The target is a UPF0223 family protein from Bacillota, or possibly one domain of it. Its binding site is a mostly helical surface bordered by loops.

Target sequence: MYDYPLDPSWSIDEITTVIALYNAVEKAYEGGIARHEFMNAYRAFTAIVDSQAMQKQLDRAFEKASSYSIYKVFKEAQKGVEWIQL

The binder is a nanobody, which starts as: QVQLVESGGGLVQAGGSLRLSCAASGLTISDNIMGWFRQAPGKEREFVAAITSSGRTYYADSVKGRFTISRDNSKNTQYLQMNSLKPEDTAVYYCAALEYTDDGTRFRISYWGQGTQVTVSS

Backbone model:
Amino acid sequence: MYDYPLDPSWSIDEITTVIALYNAVEKAYEGGIARHEFMNAYRAFTAIVDSQAMQKQLDRAFEKASSYSIYKVFKEAQKGVEWIQL
Amino acid sequence: QVQLVESGGGLVQAGGSLRLSCAASGLTISDNIMGWFRQAPGKEREFVAAITSSGRTYYADSVKGRFTISRDNSKNTQYLQMNSLKPEDTAVYYCAALEYTDDGTRFRISYWGQGTQVTVSS
């Protein structure tokens, strides 16, 4: 069971958006996810956490806690594959 | 029709324990991100815990180590085990289910339970 980073200052909308992204990344590594499902979660994340510095900081913290990289899943999605599996 | 029904709230002394239940109908809890939120008098509703469809759990810092979210897929029910309760845990606790909107563009809490009162006396 992983202990993922959550910022206590986040609103309900921010927390739910980030957890949805975490869930999508978990799926990509653990059994696969449709490209469109991941991209929906990712776009929602970048819209609500719109600082690139904060996005990178979160990716680093999540990877430290989980061993999963948000960025690597995004790079797979950019290749245009319909099913993302790492 | 989706329904989320909380139970298990009540009055407990500080240091005590309670177990909340949320029975779901109209959705399958293992297919969704399920959560617990709480609202104390005069405060905004805040995140407590979540369990993702993959089974991973997330906690607010204020409850980490004291609360445990879990689920029983055969009963379509999620639970919040609350240990080492403090007076500041006093709140109405809400079960929640998160879904994408019908157009698939946003992820948001689509369903809330009615809430169950937890009161922790000192």

Residues are numbered sequentially along each chain, not by an antibody scheme. All structures and binding changes here are computed predictions, not measurements.

At the start, the binder's CDR2 loop makes polar contacts with target Y4, N23, E26 and E30. Binder I33, in CDR1, rests on target I19, A20 and N23, while CDR3 reaches target T16, A20, E37 and N40. The binder's framework residues F37, R45 and F47 cover target L6, I12, I15 and I19.

In the R56D+F107V mutant, the predicted interaction with the target is greatly weakened. In the starting design, CDR2's R56 hydrogen-bonds to target Y4, lies against E26 and forms a salt bridge with E30, while CDR3's F107 covers target A20. The mutant cannot be placed reliably, so its contacts are unknown. An aspartate facing glutamates would plausibly be repelled, though the smaller valine may also cost packing. The starting design remains the running best.

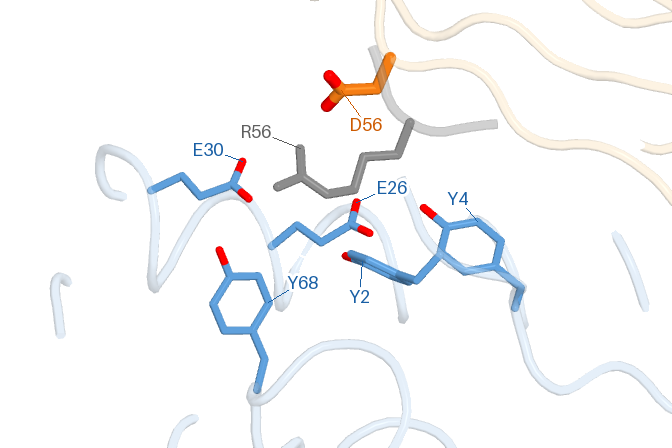
R56D, with the old side chain in gray, the new one in orange and target residues, including Y4, E26 and E30, in blue. Throughout, dashed lines are the polar contacts of just the one model drawn; some don't hold up in repeat predictions, and the text doesn't count them.

F107Y+R108T gives a better predicted binder. In CDR3, the tyrosine covers target A20 as the phenylalanine does, and T108 grazes target T16 where the arginine has no lasting contact. These small differences do not explain the gain. Both edits carry forward.

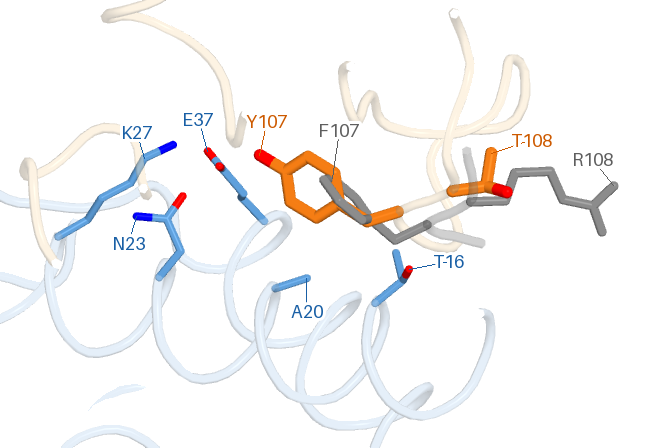
F107Y+R108T beside target T16, A20, N23, K27 and E37.

With Y100L+Y107L installed, the binder is expected to be far inferior to the running best. CDR3's Y100 lies against target E37 and hydrogen-bonds to its backbone, whereas L100 finds no stable partner. L107 still covers target A20. Elsewhere, the binder gains packing on target M1 and Y2 but loses some on I19 and E26. Leucine's lack of a hydroxyl at 100 may contribute, and neither edit is kept.

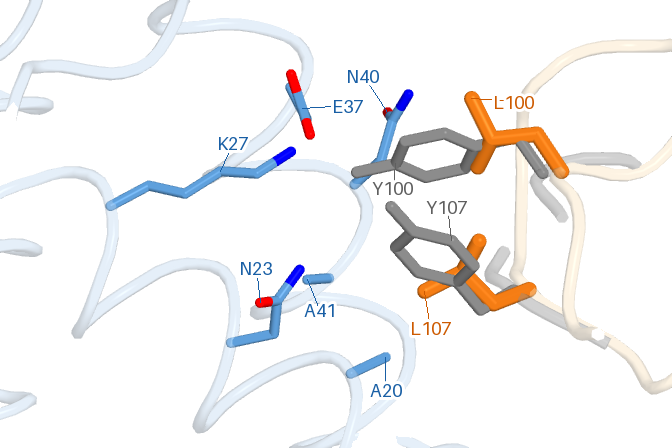
Y100L+Y107L near target A20, E37, N40 and A41.

Computed against the running best, T57N+Y107M is positive for binding. Binder position 57, in CDR2, only brushes target Y4 before and after. M107 keeps the contact with target A20 and extends to T16, and binder S54 gains packing on target E26. Flexible methionine may follow the helix surface better than a rigid ring, though its effect is not isolated. This mutant becomes the running best.

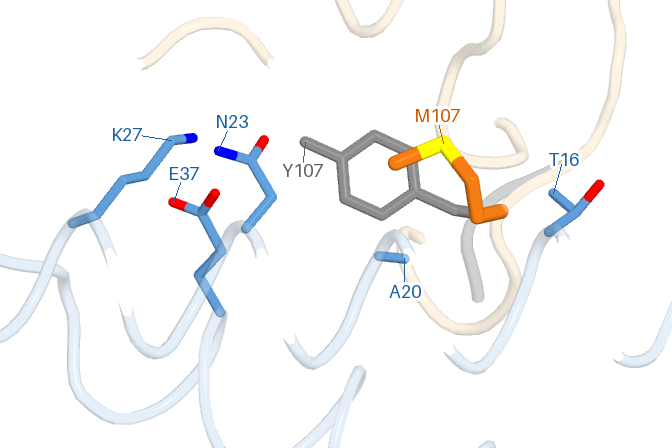
Y107M with target T16, A20 and neighboring residues.

The short version for I33F+Y58F is that predicted binding is much worse. Binder I33 sits on target I19 and N23. CDR2's Y58 nestles among target Y4, L6, I19 and Y22 and hydrogen-bonds to E26. No dependable structure emerges for the mutant, but phenylalanine lacks the hydroxyl at 58 and may be too bulky at 33. Both edits are dropped.

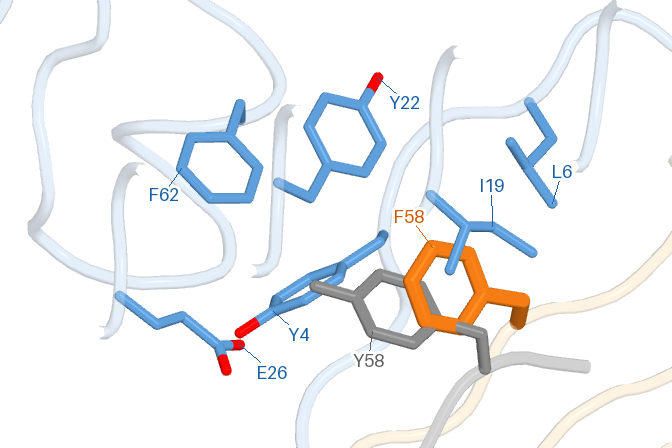
Y58F among target Y4, L6, I19, Y22 and E26.

With S54K+G104N, modelled binding deteriorates versus the running best. CDR2's S54 lies against target E26, and the longer lysine also reaches target K27 and E30, hydrogen-bonding to the E30 backbone. CDR3 position 104 keeps its backbone hydrogen bond to target N40. Added contacts thus need not help: the new charge may sit poorly beside target K27, or the loop may need glycine's flexibility. The running best stands.

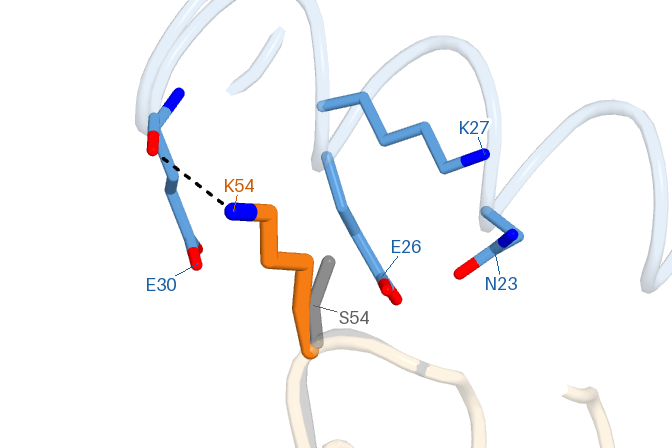
S54K beside target N23, E26, K27 and E30.

In the S53Q+Y100M mutant, the computed interaction is sharply weakened. CDR2 position 53 hydrogen-bonds to target N23 as either residue. Binder Y100 only skims target A20, E37 and A41 in the running best, and methionine loses even that. Binder S54 also stops packing on target E26. These modest changes do not account for so large a drop, and the edits are discarded.

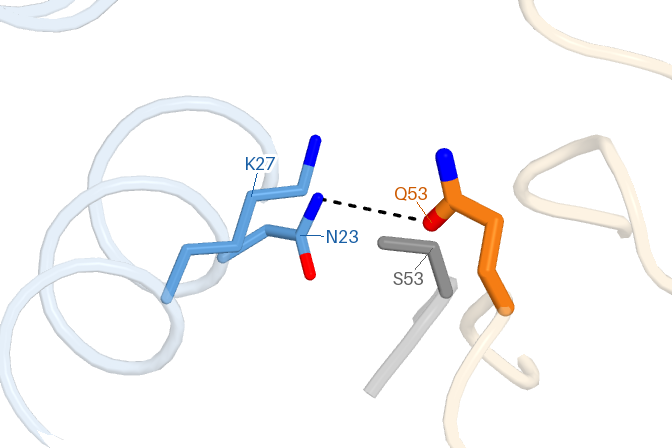
S53Q next to target N23 and K27.

I33L+I109L makes a worse predicted binder. Binder L33 keeps target I19 but trades N23 for A20. In CDR3, L109 settles on target T16, where isoleucine has only glancing contact with I12 and T16. Since leucine and isoleucine differ in branching but not size, shape probably matters at one or both positions. Both isoleucines stay.

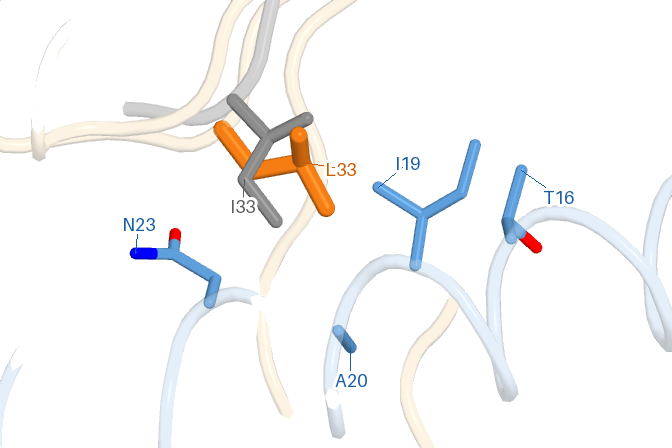
I33L against target T16, I19, A20 and N23.

With I33V+Y58H installed, the binder is predicted to be markedly inferior. Binder V33 retains target N23 but loses I19. H58 hydrogen-bonds to target Y4 and E26 and still meets Y22, yet gives up L6 and I19. New contacts from binder Y100 to target E37 and from binder W112 to target I12 do not compensate. Both smaller side chains withdraw from target I19, suggesting that covering it matters. Neither is retained.

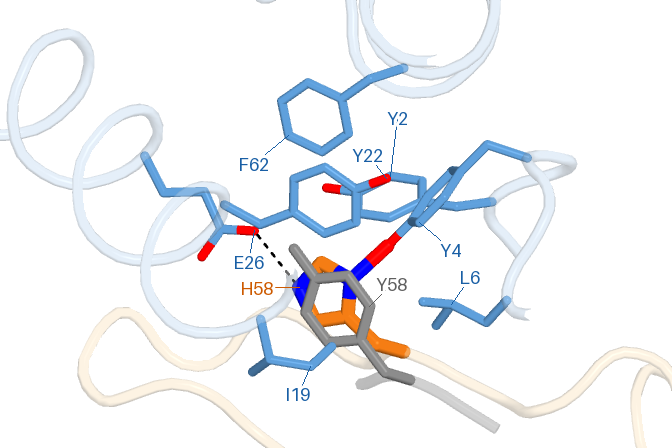
Y58H surrounded by target Y4, L6, I19, Y22 and E26.

Compared with the running best, T52N+Y58V is computed to be strongly negative for binding. In CDR2, N52 keeps threonine's hydrogen bond to target E26 and adds bonds to Y4 and N23. V58, however, touches only target Y4, abandoning L6, I19, Y22 and E26. Binder R56 also loses its hydrogen bond to target Y68. The new polar bonds seem unable to replace the tyrosine, and the running best is unchanged.

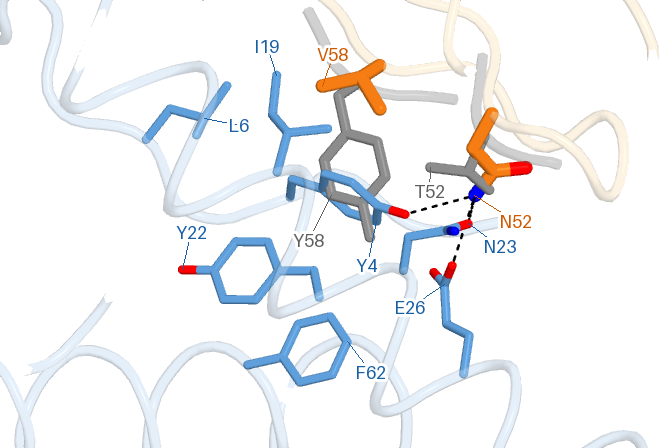
T52N+Y58V with target Y4, I19, Y22, N23 and E26.

The short version for I33P+L98W is better predicted binding. Proline preserves CDR1's contacts with target I19 and N23. In CDR3, L98 meets only target T16, whereas tryptophan also reaches I19 and hydrogen-bonds to the T16 backbone. Binder A50 replaces F47 against target I19, and binder Y100 gains a hydrogen bond to target E37 as binder G104 loses its bond to target N40. Tryptophan's broad ring and NH donor offer a plausible explanation, though proline may also help by stiffening its loop. Both edits join the running best.

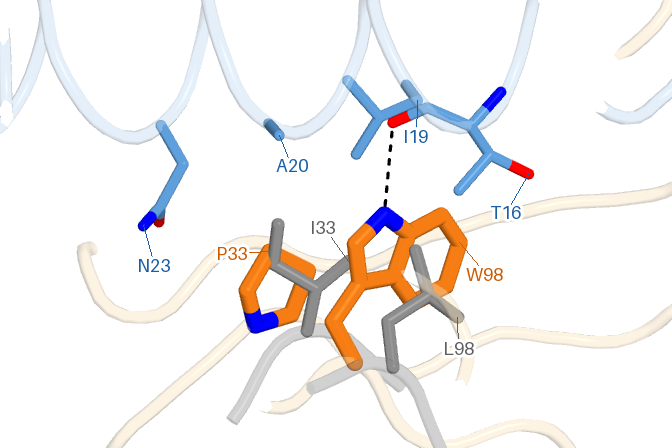
I33P+L98W alongside target T16, I19, A20 and N23.

With T52S+W98K, predicted binding deteriorates severely versus the running best. Binder T52 packs against target N23 and E26 and hydrogen-bonds to the latter, while binder W98 covers target T16 and I19. The mutant's placement is too uncertain to assign contacts. Lysine would bring a charge to a largely nonpolar patch, and serine removes a methyl group, so either could contribute. Neither is kept.

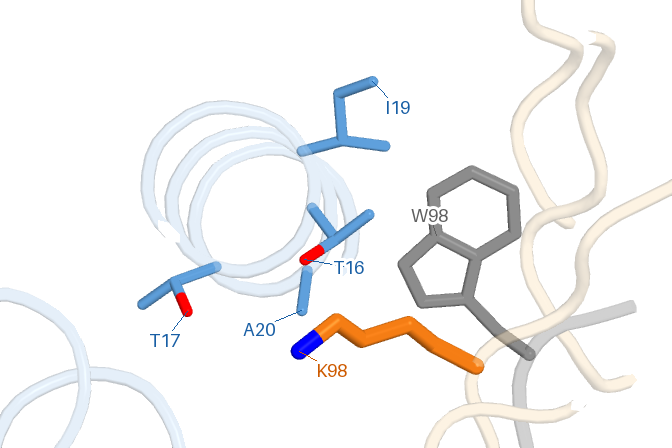
W98K near target T16, T17, I19 and A20.

In the R106Y+T108I mutant, the modelled interaction is roughly preserved. CDR3 position 106 exchanges a light touch on target T17 for packing on A44, and binder position 108 still just grazes target T16. Binder S54 moves its hydrogen bond from target E26 to E30. The edited positions appear peripheral to the interface, and the running best stays as it is.

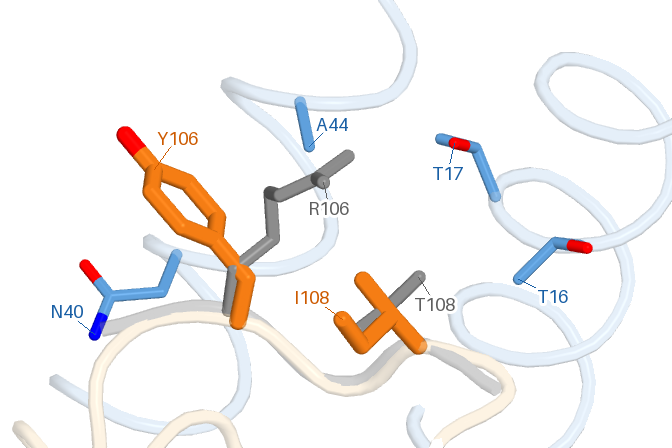
R106Y+T108I with target T16, T17, N40 and A44.

P33F+N57T yields a worse predicted binder. F33 still contacts target I19 and N23, and the restored T57 merely brushes target Y2, but the whole binder shifts. It gains contacts, including a salt bridge from R56 to target E26, while losing T52's hydrogen bond to that glutamate. Binder R45 and A50 also leave target I12 and I19, respectively. The larger ring may force this rearrangement. Both edits are set aside.

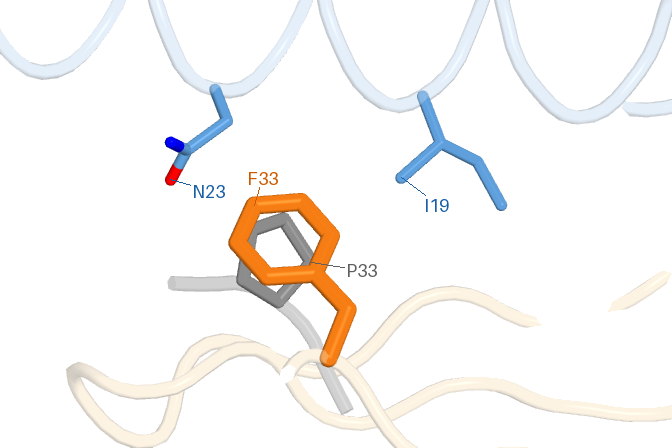
P33F beside target I19 and N23.

With R56K+Y58R installed, the binder is expected to be far inferior. K56 keeps the salt bridge to target E30 and packing on E26, but loses Y68. R58 looks well connected, lying against target Y4, I19 and Y22, hydrogen-bonding to Y4 and pairing with E26. The contacts do not explain the size of the loss, though partly burying a flexible, charged side chain could be costly. The running best stands.

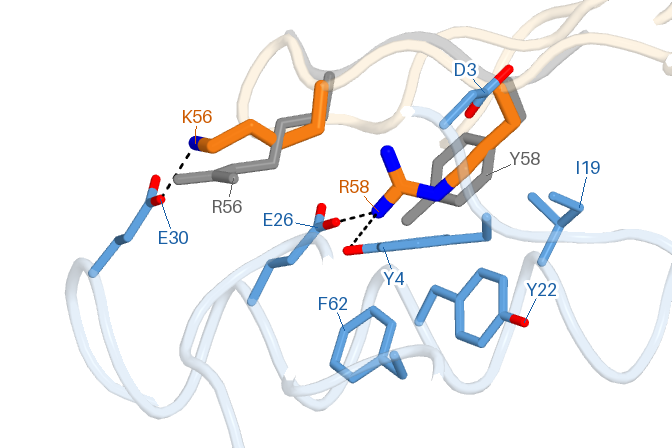
R56K+Y58R among target Y4, I19, Y22, E26 and E30.

Computed against the running best, R56K+T105S is about flat for binding. K56 again pairs with target E30 and lets go of Y68, while CDR3 position 105 stays at the fringe of target N40. Since R56K is tolerated here, Y58R is the likely cause of the previous mutant's decline. These edits are not carried forward.

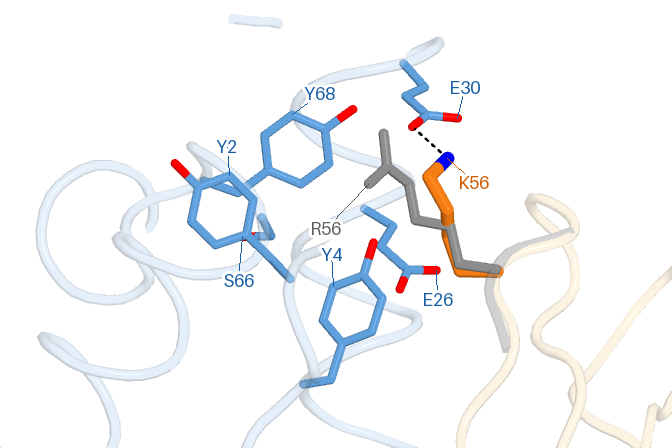
R56K with target E26, E30, Y68 and nearby residues.

The best design overall is the one reached with I33P+L98W. It differs from the start by I33P+T57N+L98W+F107M+R108T and is predicted to bind far better, with a confidently modelled interface.

Final sequence: QVQLVESGGGLVQAGGSLRLSCAASGLTISDNPMGWFRQAPGKEREFVAAITSSGRNYYADSVKGRFTISRDNSKNTQYLQMNSLKPEDTAVYYCAAWEYTDDGTRMTISYWGQGTQVTVSS

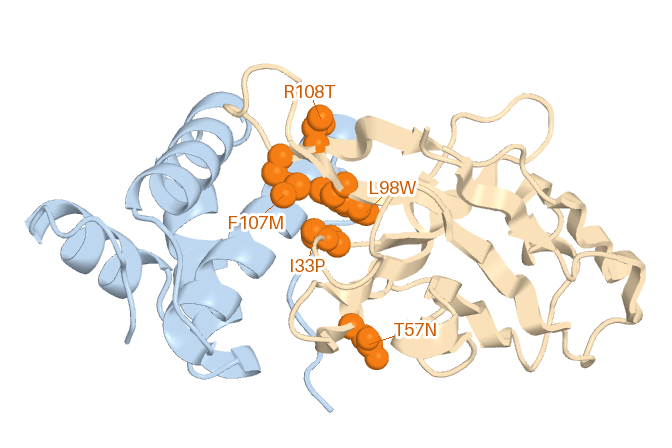
The final complex, with the target in pale blue, the binder in pale orange and the side chains that differ from the start as orange spheres.

The predictions favor a binder that pairs nonpolar cover of target I12, I15, T16, I19 and A20 with polar partners for target N23, E26 and E30. Binder Y58 spans both regions, with its ring on target I19 and Y22 and a hydrogen bond to E26, and every mutant replacing it fares far worse. Nearby, the favored binder has small hydroxyl-bearing residues at 52, 53 and 54, and arginine or lysine at 56 facing target E30.

Over the nonpolar patch, the predictions favor compact P33 together with broad W98, plus flexible M107, supported by I109 and the binder's framework F37, R45 and F47. Tyrosine at 100 reaches target E37. They disfavor an acid at 56, a charge at 58 or 98, a bulky ring at 33, longer side chains at 53 or 54, and leucine or methionine at 100. Because the edits come in pairs, most of these single-position preferences remain inferences.